The binder covers two parts of its target, azurin from Bacteroidota: a largely hydrophobic helix near the N-terminus, and a patch of loops and short helices further along the chain.

Target sequence: MNKKVKISMLVLMGFLAITSCGKKETAPTEESTEVNETTEGEGQAATAVNNVLVVEGNDQMQFNTGELRATAGKPITLTLKHVGKIPKEAMGHNLVILQEGTDEAAFASKAITAKDTDYIPASEKASIIAHTKLLGGGEEDTIEFTIDKKGTYNFLCTFPGHFAMMKGVLIVE

Starting design, a 78-residue minibinder with four helices: PSKEKKEKEFELELEQFMAYLDNFPKFKKKFEKKEKEMLKKYENGEISEEELMEFYKKEFMKYFPLMAMQLFKMYDSL

Here is the predicted structure of the unmutated complex.
């Protein structure tokens, strides 16, 4: 067993008493453009011929897919549905789409400091293509955005502790 | 995967878990009181490192089983 890792864990647990004094800054929030909810019954989360995407998040910290596909240069309509019952404070889900090449782990570390903006870090706004609201069980949100450059774009949930299991790729072709 | 990569991934997961606990101030207050007592016992040699770790596992698994299981699975693999 690695003693260095055990010691680091104990020290970090002790730091709970010191404080994780949260971010006091309120980030400028880009208004997400909400459009009418449109659900294509044919859509698997991986199918995107009409650029209408539906993603589900559940009470087990899972998205229902790790792969989405869309056509470059055409508007994408993405709906995130929280299909669980647990409230936002305990099982919150958003879906954040990142610019190509963004370091996910570094982004996620910044995001957990942004509780006041529902874990959307203002300092990293340039790395965000689009994002949903943070949802609790039974809620949903629809966003519209366009990506002109073909490529692979990472997406994740930024709610604390979720990014390791709740992530995937949006393939724009 | 290298040991250094695993350690970094664990540290990130722990950071995530600590931030999650900020949503549960009543739990944090109660846990911090218990933790302070357990840390004193550990420092005095009254409990082992293994007993201290079992305290953390027990407390977090009781209230946050999904994230605790993920965190401690990573810890045990180090």
């Amino acid at each position: 067993m690695n003693k260095k890792v055990k010691i680091s864990m104990l020290v970090l647990m002790g730091f709970l008493a010191i404080t994780s004094c949260g971010k006091k800054e309120t980030a400028p929030t880009e208004e997400s453009t909400e459009v009418n909810e449109t659900t294509e019954g044919e859509g698997q989360a991986a199918t995107a011929v009409n650029n209408v995407l539906v993603v589900e998040g559940n009470d087990q910290m899972q998205f229902n897919t790790g792969e989405l596909r869309a056509t470059a240069g055409k508007p994408i309509t993405l709906t995130l549905k929280h299909v669980g019952k647990i409230p936002k404070e305990a099982m919150g889900h958003n879906l954040v789409i990142l610019q190509e090449g963004t370091d996910e782990a570094a982004f996620a570390s910044k995001a957990i400091t942004a509780k006041d903006t529902d874990y959307i870090p203002a300092s990293e706004k340039a790395s965000i293509i689009a994002h949903t609201k943070l949802l609790g069980g039974g809620e949903e949100d629809t966003i519209e955005f366009t990506i002109d450059k073909k490529g692979t774009y990472n997406f994740l949930c930024t709610f604390p502790g979720h990014f390791a299991m709740m992530k995937g790729v949006l393939i724009v072709e | 995967p290298s040991k250094e990569k695993k350690e970094k991934e664990f540290e990130l997961e722990l950071e995530q878990f600590m931030a999650y606990l900020d949503n549960f101030p009543k739990f944090k207050k109660k846990f911090e009181k218990k933790e302070k007592e357990m840390l004193k016992k550990y420092e005095n040699g009254e409990i082992s490192e293994e007993e201290l770790m079992e305290f953390y596992k027990k407390e977090f698994m009781k209230y946050f089983p999904l994230m605790a299981m993920q965190l401690f699975k990573m810890y045990d693999s180090l």

All structures and binding outcomes here are computed, and none is measured. Mutations are always in the binder, and each design is built on and compared with the current lead, initially the starting design.

Q: Binder F10 rests on target V5 and M9, L52 on target L10, and Y56 on target L10 and M13. Gain, loss or no change from F10→I, L52→I and Y56→F?

A: A large predicted loss, with no reliable binding pose. Reshaping three contacts with the target's N-terminal helix may spoil the fit, though no single mutation can be blamed.

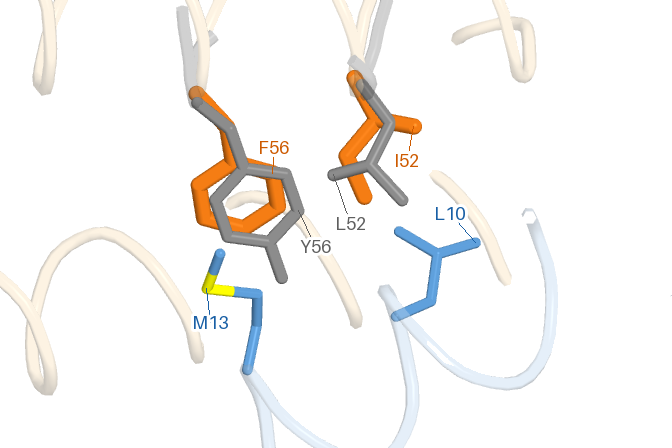
Y56→F and L52→I overlaid on the earlier pose near target L10 and M13, with old side chains gray, new ones orange and target residues blue. Only one of the repeated predictions is pictured each time, with dashes for its possible hydrogen bonds; the text goes by what most predictions agree on, which may be fewer bonds.

Q: L12, in binder helix 1, only grazes target A105 and S109. How does L12→F alter the way the binder recognises the target?

A: Predicted recognition improves, and this becomes the current lead. F12 lies against target A105, A108, S109 and F163, so the larger ring probably fills space that leucine leaves open. Elsewhere, binder E49 gains contact with target K3, while hydrogen bonds to target S109 and the A108 backbone are lost.

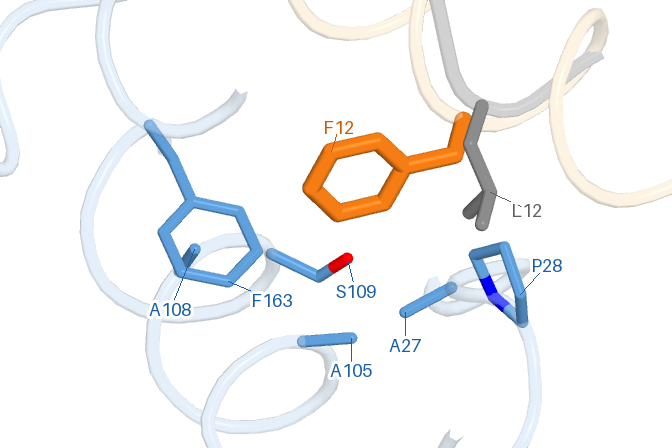
L12→F with target A105, A108, S109 and F163.

Q: Y20, in helix 1, touches target A90 and F159 and hydrogen-bonds to the A90 backbone. Would the Y20→K variant outcompete the current lead?

A: No, it is predicted to lose heavily, and no convincing complex forms. Lysine probably cannot replace the ring's flat packing surface, and it brings charge to a nonpolar spot.

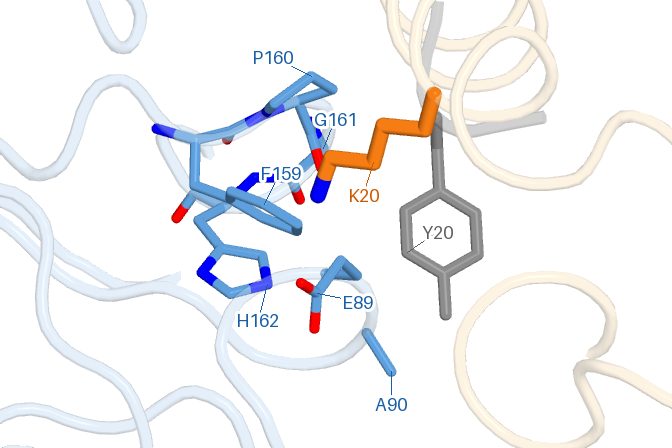
Y20→K overlaid near target E89, A90 and F159.

Q: M67, in helix 4, sits against target M61 and G161. Gain, loss or no change from M67→Q?

A: A steep computed loss, leaving the pose uncertain. Glutamine has a similar reach, which suggests that its polar amide suits this hydrophobic contact poorly.

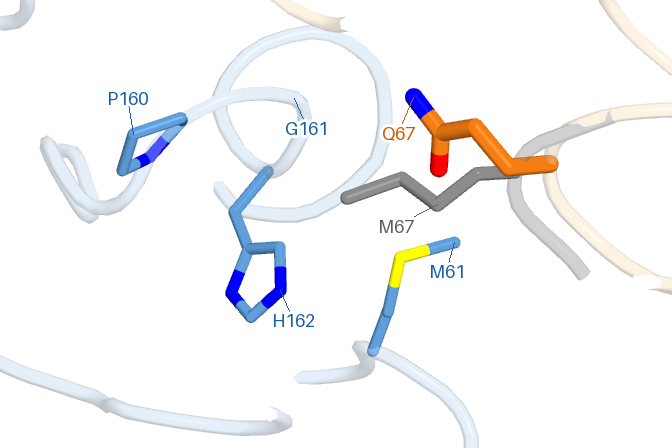
M67→Q overlaid near target M61 and G161.

Q: Y75, in helix 4, leans on target K6, while binder E9 and L52 have no stable contacts in the current lead. How do E9→H, L52→I and Y75→R alter recognition?

A: Modelled recognition worsens sharply, with no dependable pose. Arginine may repel target K6, but the other mutations could also contribute.

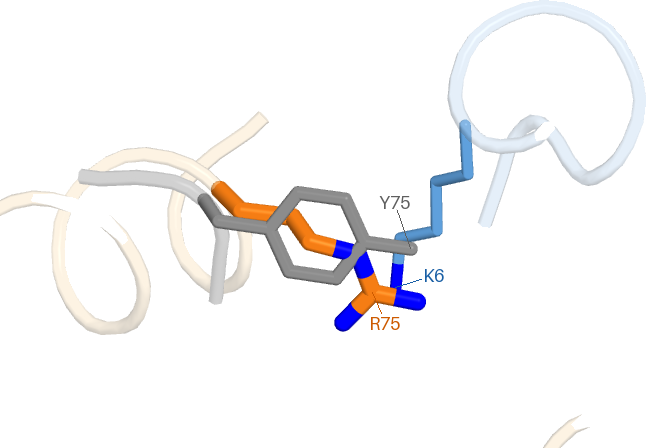
Y75→R overlaid near target K6.

Q: Binder E32, Y63 and F64 make no lasting contact with the target. Would a variant with E32→L, Y63→K and F64→E outcompete the current lead?

A: No, it is expected to fall far behind. L32 reaches target I18, but the pose shifts: binder F10 leaves target M9, F12 leaves target A108, and Q16 loses its hydrogen bond to target G161. K63 and E64 stay off the target; replacing two aromatics with charges may disturb the binder's own packing.

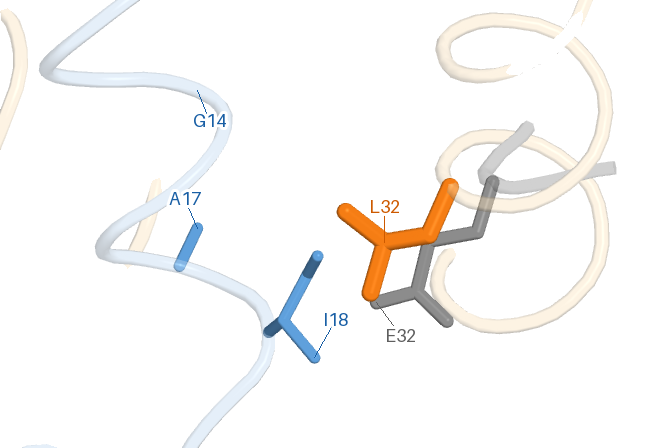
E32→L in the new pose, with target G14, A17 and I18.

Q: Binder Y20 meets target A90 and F159 and bonds to the A90 backbone. Gain, loss or no change from Y20→W?

A: A large predicted loss, without a well-defined complex. Being aromatic is apparently not enough: tryptophan is bulkier than tyrosine and holds its hydrogen-bond donor in a different place.

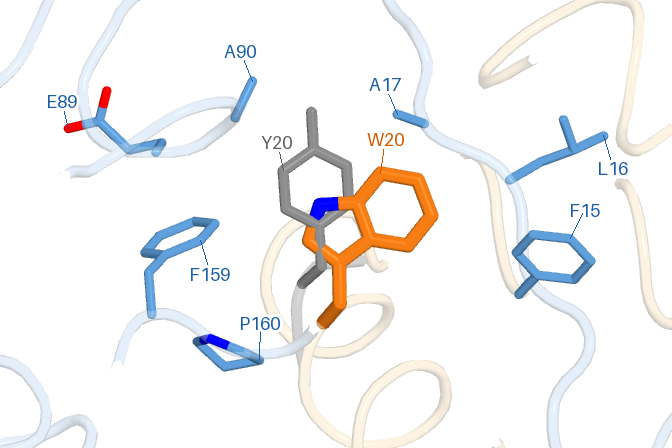
Y20→W with target residues including A90, F159 and P160.

Q: E35, in helix 2, lies against target G14. How does E35→Y alter recognition?

A: Predicted recognition is much worse, and the binder's placement becomes doubtful. Glycine allows a close approach to the target's backbone, where a bulky ring may not fit.

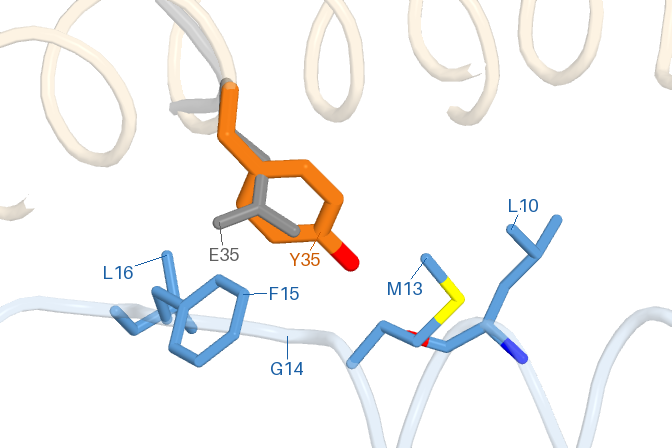
E35→Y overlaid near target M13, G14 and F15.

Q: Binder E9 has no regular target partner, E35 touches target G14, and Q70 brushes target M61, G161, A164 and M165. Would a design with E9→Y, E35→M and Q70→M outcompete the current lead?

A: No, it is computed to lose by a wide margin, with no trustworthy pose. All three mutations add hydrophobic surface, which apparently does not suffice; their separate effects are unknown.

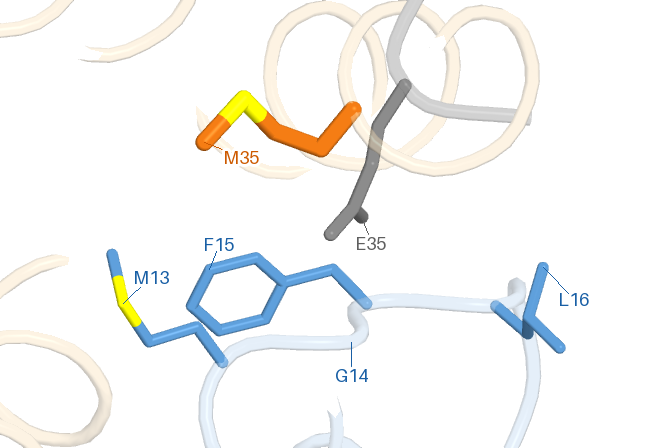
E35→M overlaid near target M13, G14 and F15.

Q: In helix 1, K8 has no stable contact, F12 covers target A105, A108, S109 and F163, and E13 skims target A164. Gain, loss or no change from K8→R, F12→A and E13→F?

A: A large modelled loss. F13 settles on target G161 and A164, but neither R8 nor A12 holds the target. The pose shifts, and binder N23 loses its hydrogen bond to target E89. The new ring probably cannot make up for the one removed next door.

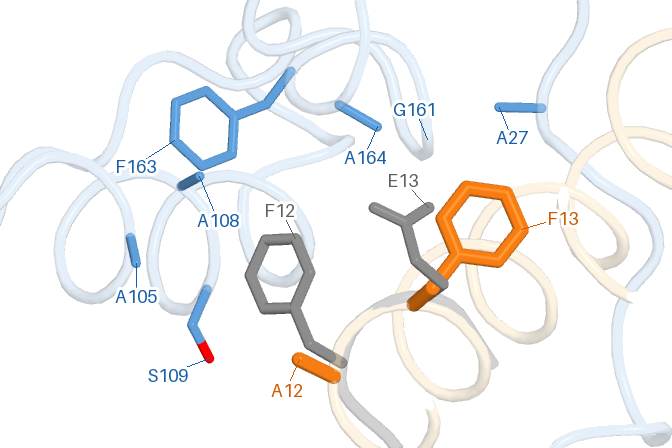
F12→A and E13→F with target A105, A108, G161, F163 and A164.

Q: Binder N23 hydrogen-bonds to target K115, Y119 and the E89 backbone, F60 rests on target M13, and F72 has no persistent contact. How do N23→A, F60→R and F72→A alter recognition?

A: Computed recognition worsens greatly, and no clear pose emerges. Alanine cannot make asparagine's side-chain hydrogen bonds, and removing two phenylalanines may weaken both the interface and the binder's core.

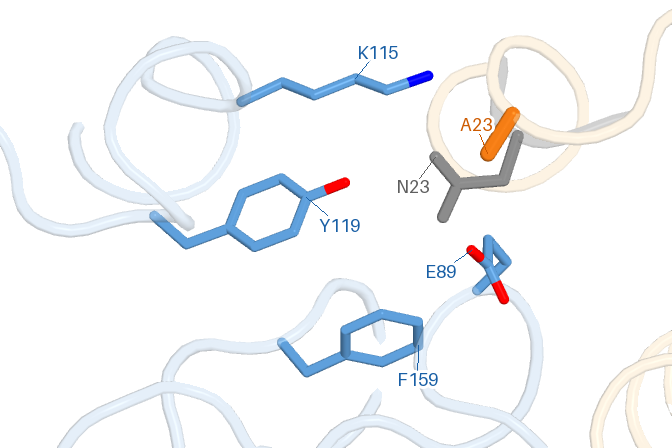
N23→A overlaid near target E89, K115 and Y119.

Q: Binder K5 makes no lasting contact, the D22 backbone hydrogen-bonds to target K115, and E35 touches target G14. Would a variant with K5→Y, D22→L and E35→I outcompete the current lead?

A: No, it is predicted to trail badly, with its pose unresolved. Leucine could keep a backbone bond, so that contact does not explain the result. Losing negative charge near target K115, or branching beside target G14, might matter.

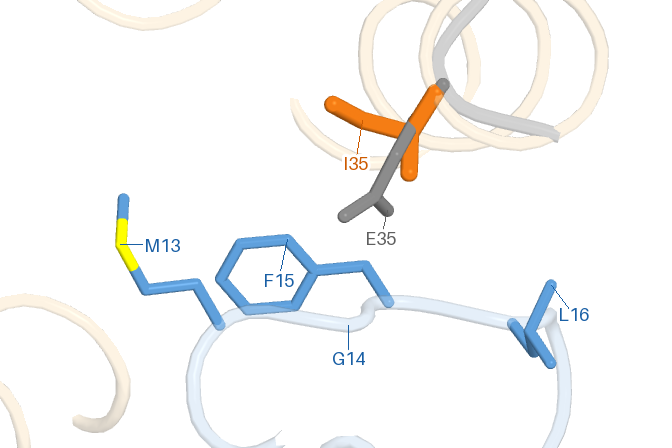
E35→I overlaid near target M13, G14 and F15.

Q: E49, in helix 3, contacts target K3 and I7, while binder K5 and E9 have no consistent partners. Gain, loss or no change from K5→M, E9→A and E49→Y?

A: A heavy predicted loss, with no credible complex. Tyrosine may suit the target's lysine-rich N-terminus less well than glutamate, although this design does not isolate it.

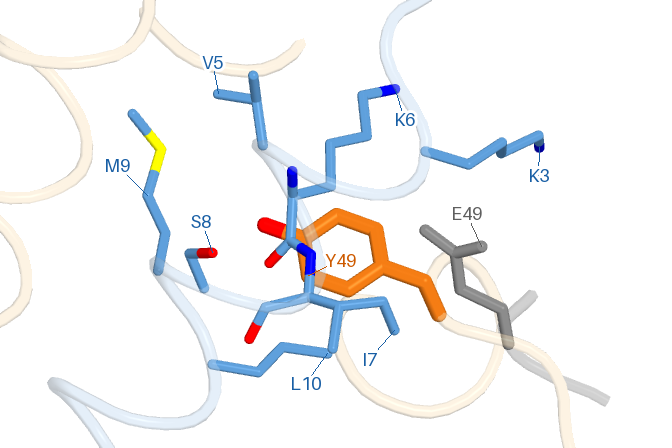
E49→Y overlaid near target K3, K6 and I7.

Q: Binder Y20 combines packing against target A90 and F159 with a hydrogen bond to the A90 backbone. How does Y20→M alter recognition?

A: Predicted recognition worsens severely, and the pose is unreliable. Methionine is hydrophobic but lacks both ring and hydroxyl. Together with lysine and tryptophan, it suggests that this site depends on tyrosine's particular shape and donor position.

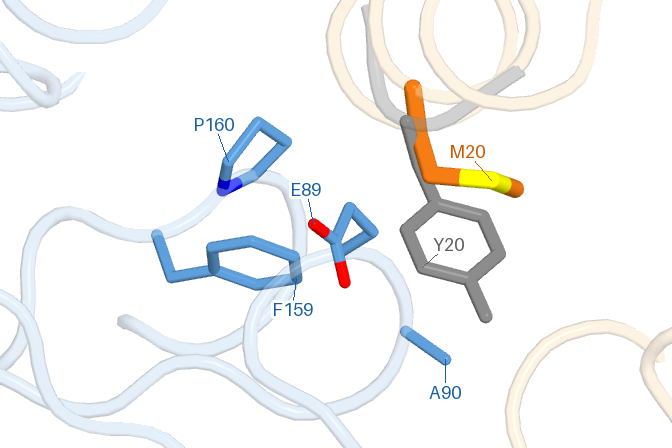
Y20→M overlaid near target A90, F159 and P160.

Q: In helix 1, K8 has no firm contact, F10 touches target M9, and A19 nestles against target I112 and P160. Would a design with K8→R, F10→L and A19→L outcompete the current lead?

A: No, it is expected to lose by far, and it cannot be placed with confidence. Leucine may be too large for alanine's snug site, though losing the F10 ring could also hurt.

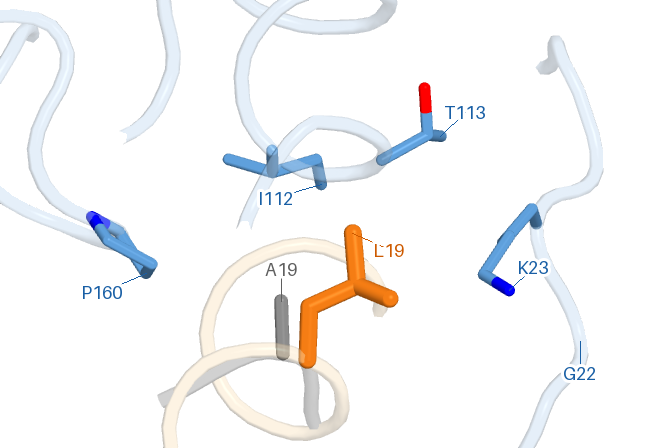
A19→L overlaid near target I112, T113 and P160.

Q: Binder F12 sits on target A105, A108, S109 and F163, E15 just reaches target I112, and E32 has no stable contact. Gain, loss or no change from F12→K, E15→H and E32→V?

A: A large computed loss, without a settled pose. A charge replacing the ring on this mostly nonpolar patch is a likely cause, but the other mutations may share responsibility.

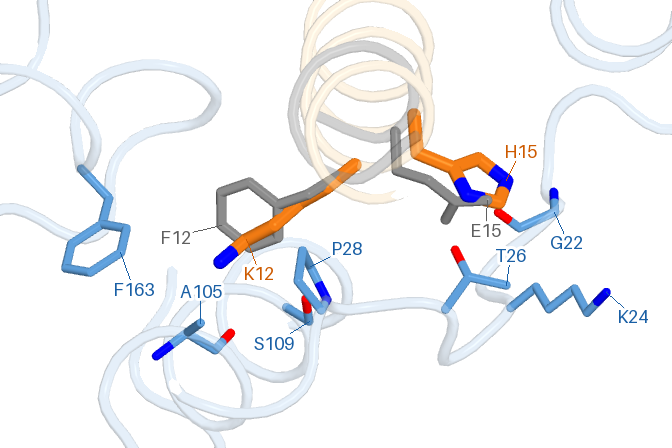
F12→K and E15→H overlaid near target A105, S109 and F163.

Q: With binder F12 on that same patch around target F163, how does F12→E alone alter recognition?

A: Modelled recognition is far worse, with no convincing pose. Here the effect belongs to position 12. Glutamate probably gives up the ring's packing and is costly to shield from water.

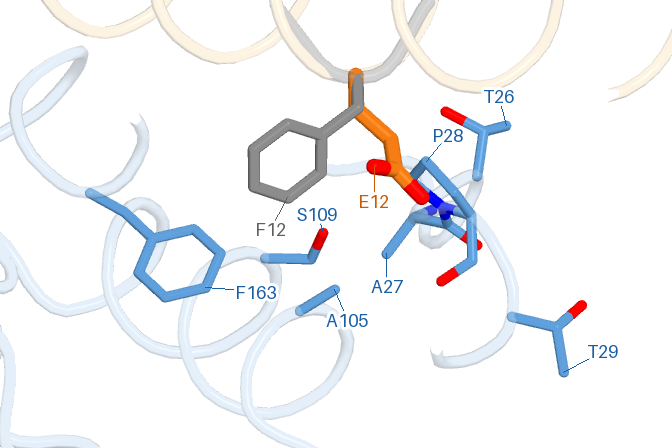
F12→E overlaid near target A105, S109 and F163.

Q: Binder E15 lightly touches target I112, E49 meets target K3 and I7, and D76, in helix 4, has no lasting contact. Would a variant with E15→D, E49→Q and D76→N outcompete the current lead?

A: Yes, it is predicted to, and it becomes the current lead. D15 forms a salt bridge with target K6, Q49 rests on target L12 and hydrogen-bonds to its backbone, and N76 remains without a partner. The pose differs, with contacts to the target's N-terminal helix rearranged while binder F12, A19, Y20 and M67 keep their partners. The new polar bonds may favor this arrangement, but no one mutation can take the credit.

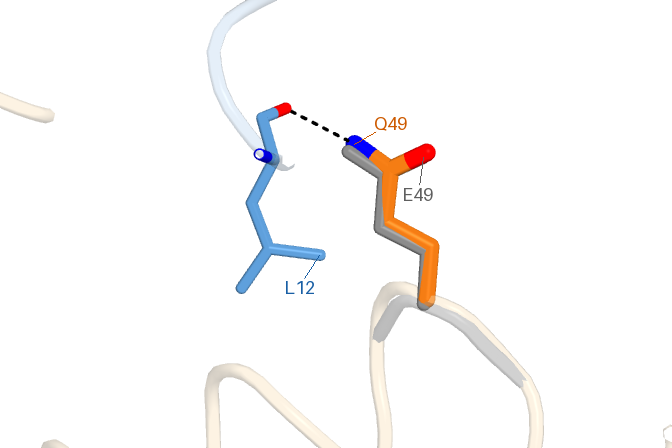
E49→Q in the new pose, with target L12.

The best design overall carries L12→F, E15→D, E49→Q and D76→N, and is predicted to bind better than the starting design, with a confidently modelled interface.

Final sequence: PSKEKKEKEFEFELDQFMAYLDNFPKFKKKFEKKEKEMLKKYENGEISQEELMEFYKKEFMKYFPLMAMQLFKMYNSL

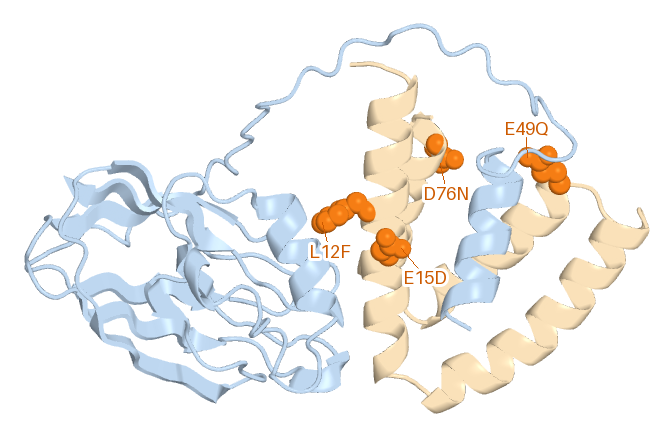
The whole final complex, with the target pale blue, the binder pale orange and side chains that differ from the start as orange spheres.

The predictions favor a binder whose first helix closely fits the target's loops and short helices. Single mutations give the firmest evidence: phenylalanine at binder position 12 for the patch around target F163, tyrosine at 20 for target A90 and F159, and, from helix 4, nonpolar methionine at 67 for target M61. Contacts and combined mutations also suggest keeping a small side chain at 19 and hydrogen-bonding amides at 16 and 23.

Along the target's N-terminal helix, the favored design offers hydrophobic side chains, including binder F10, L14, L52 and Y56, bordered by polar ones: D15 for target K6, E35 for target S8 and Q49 for the backbone of target L12. The predictions argue against charge at binder position 12, lysine, tryptophan or methionine at 20, glutamine at 67 and tyrosine at 35. More tentatively, they discourage other hydrophobic replacements at 35 and the removal of aromatics that may support the binder's own fold.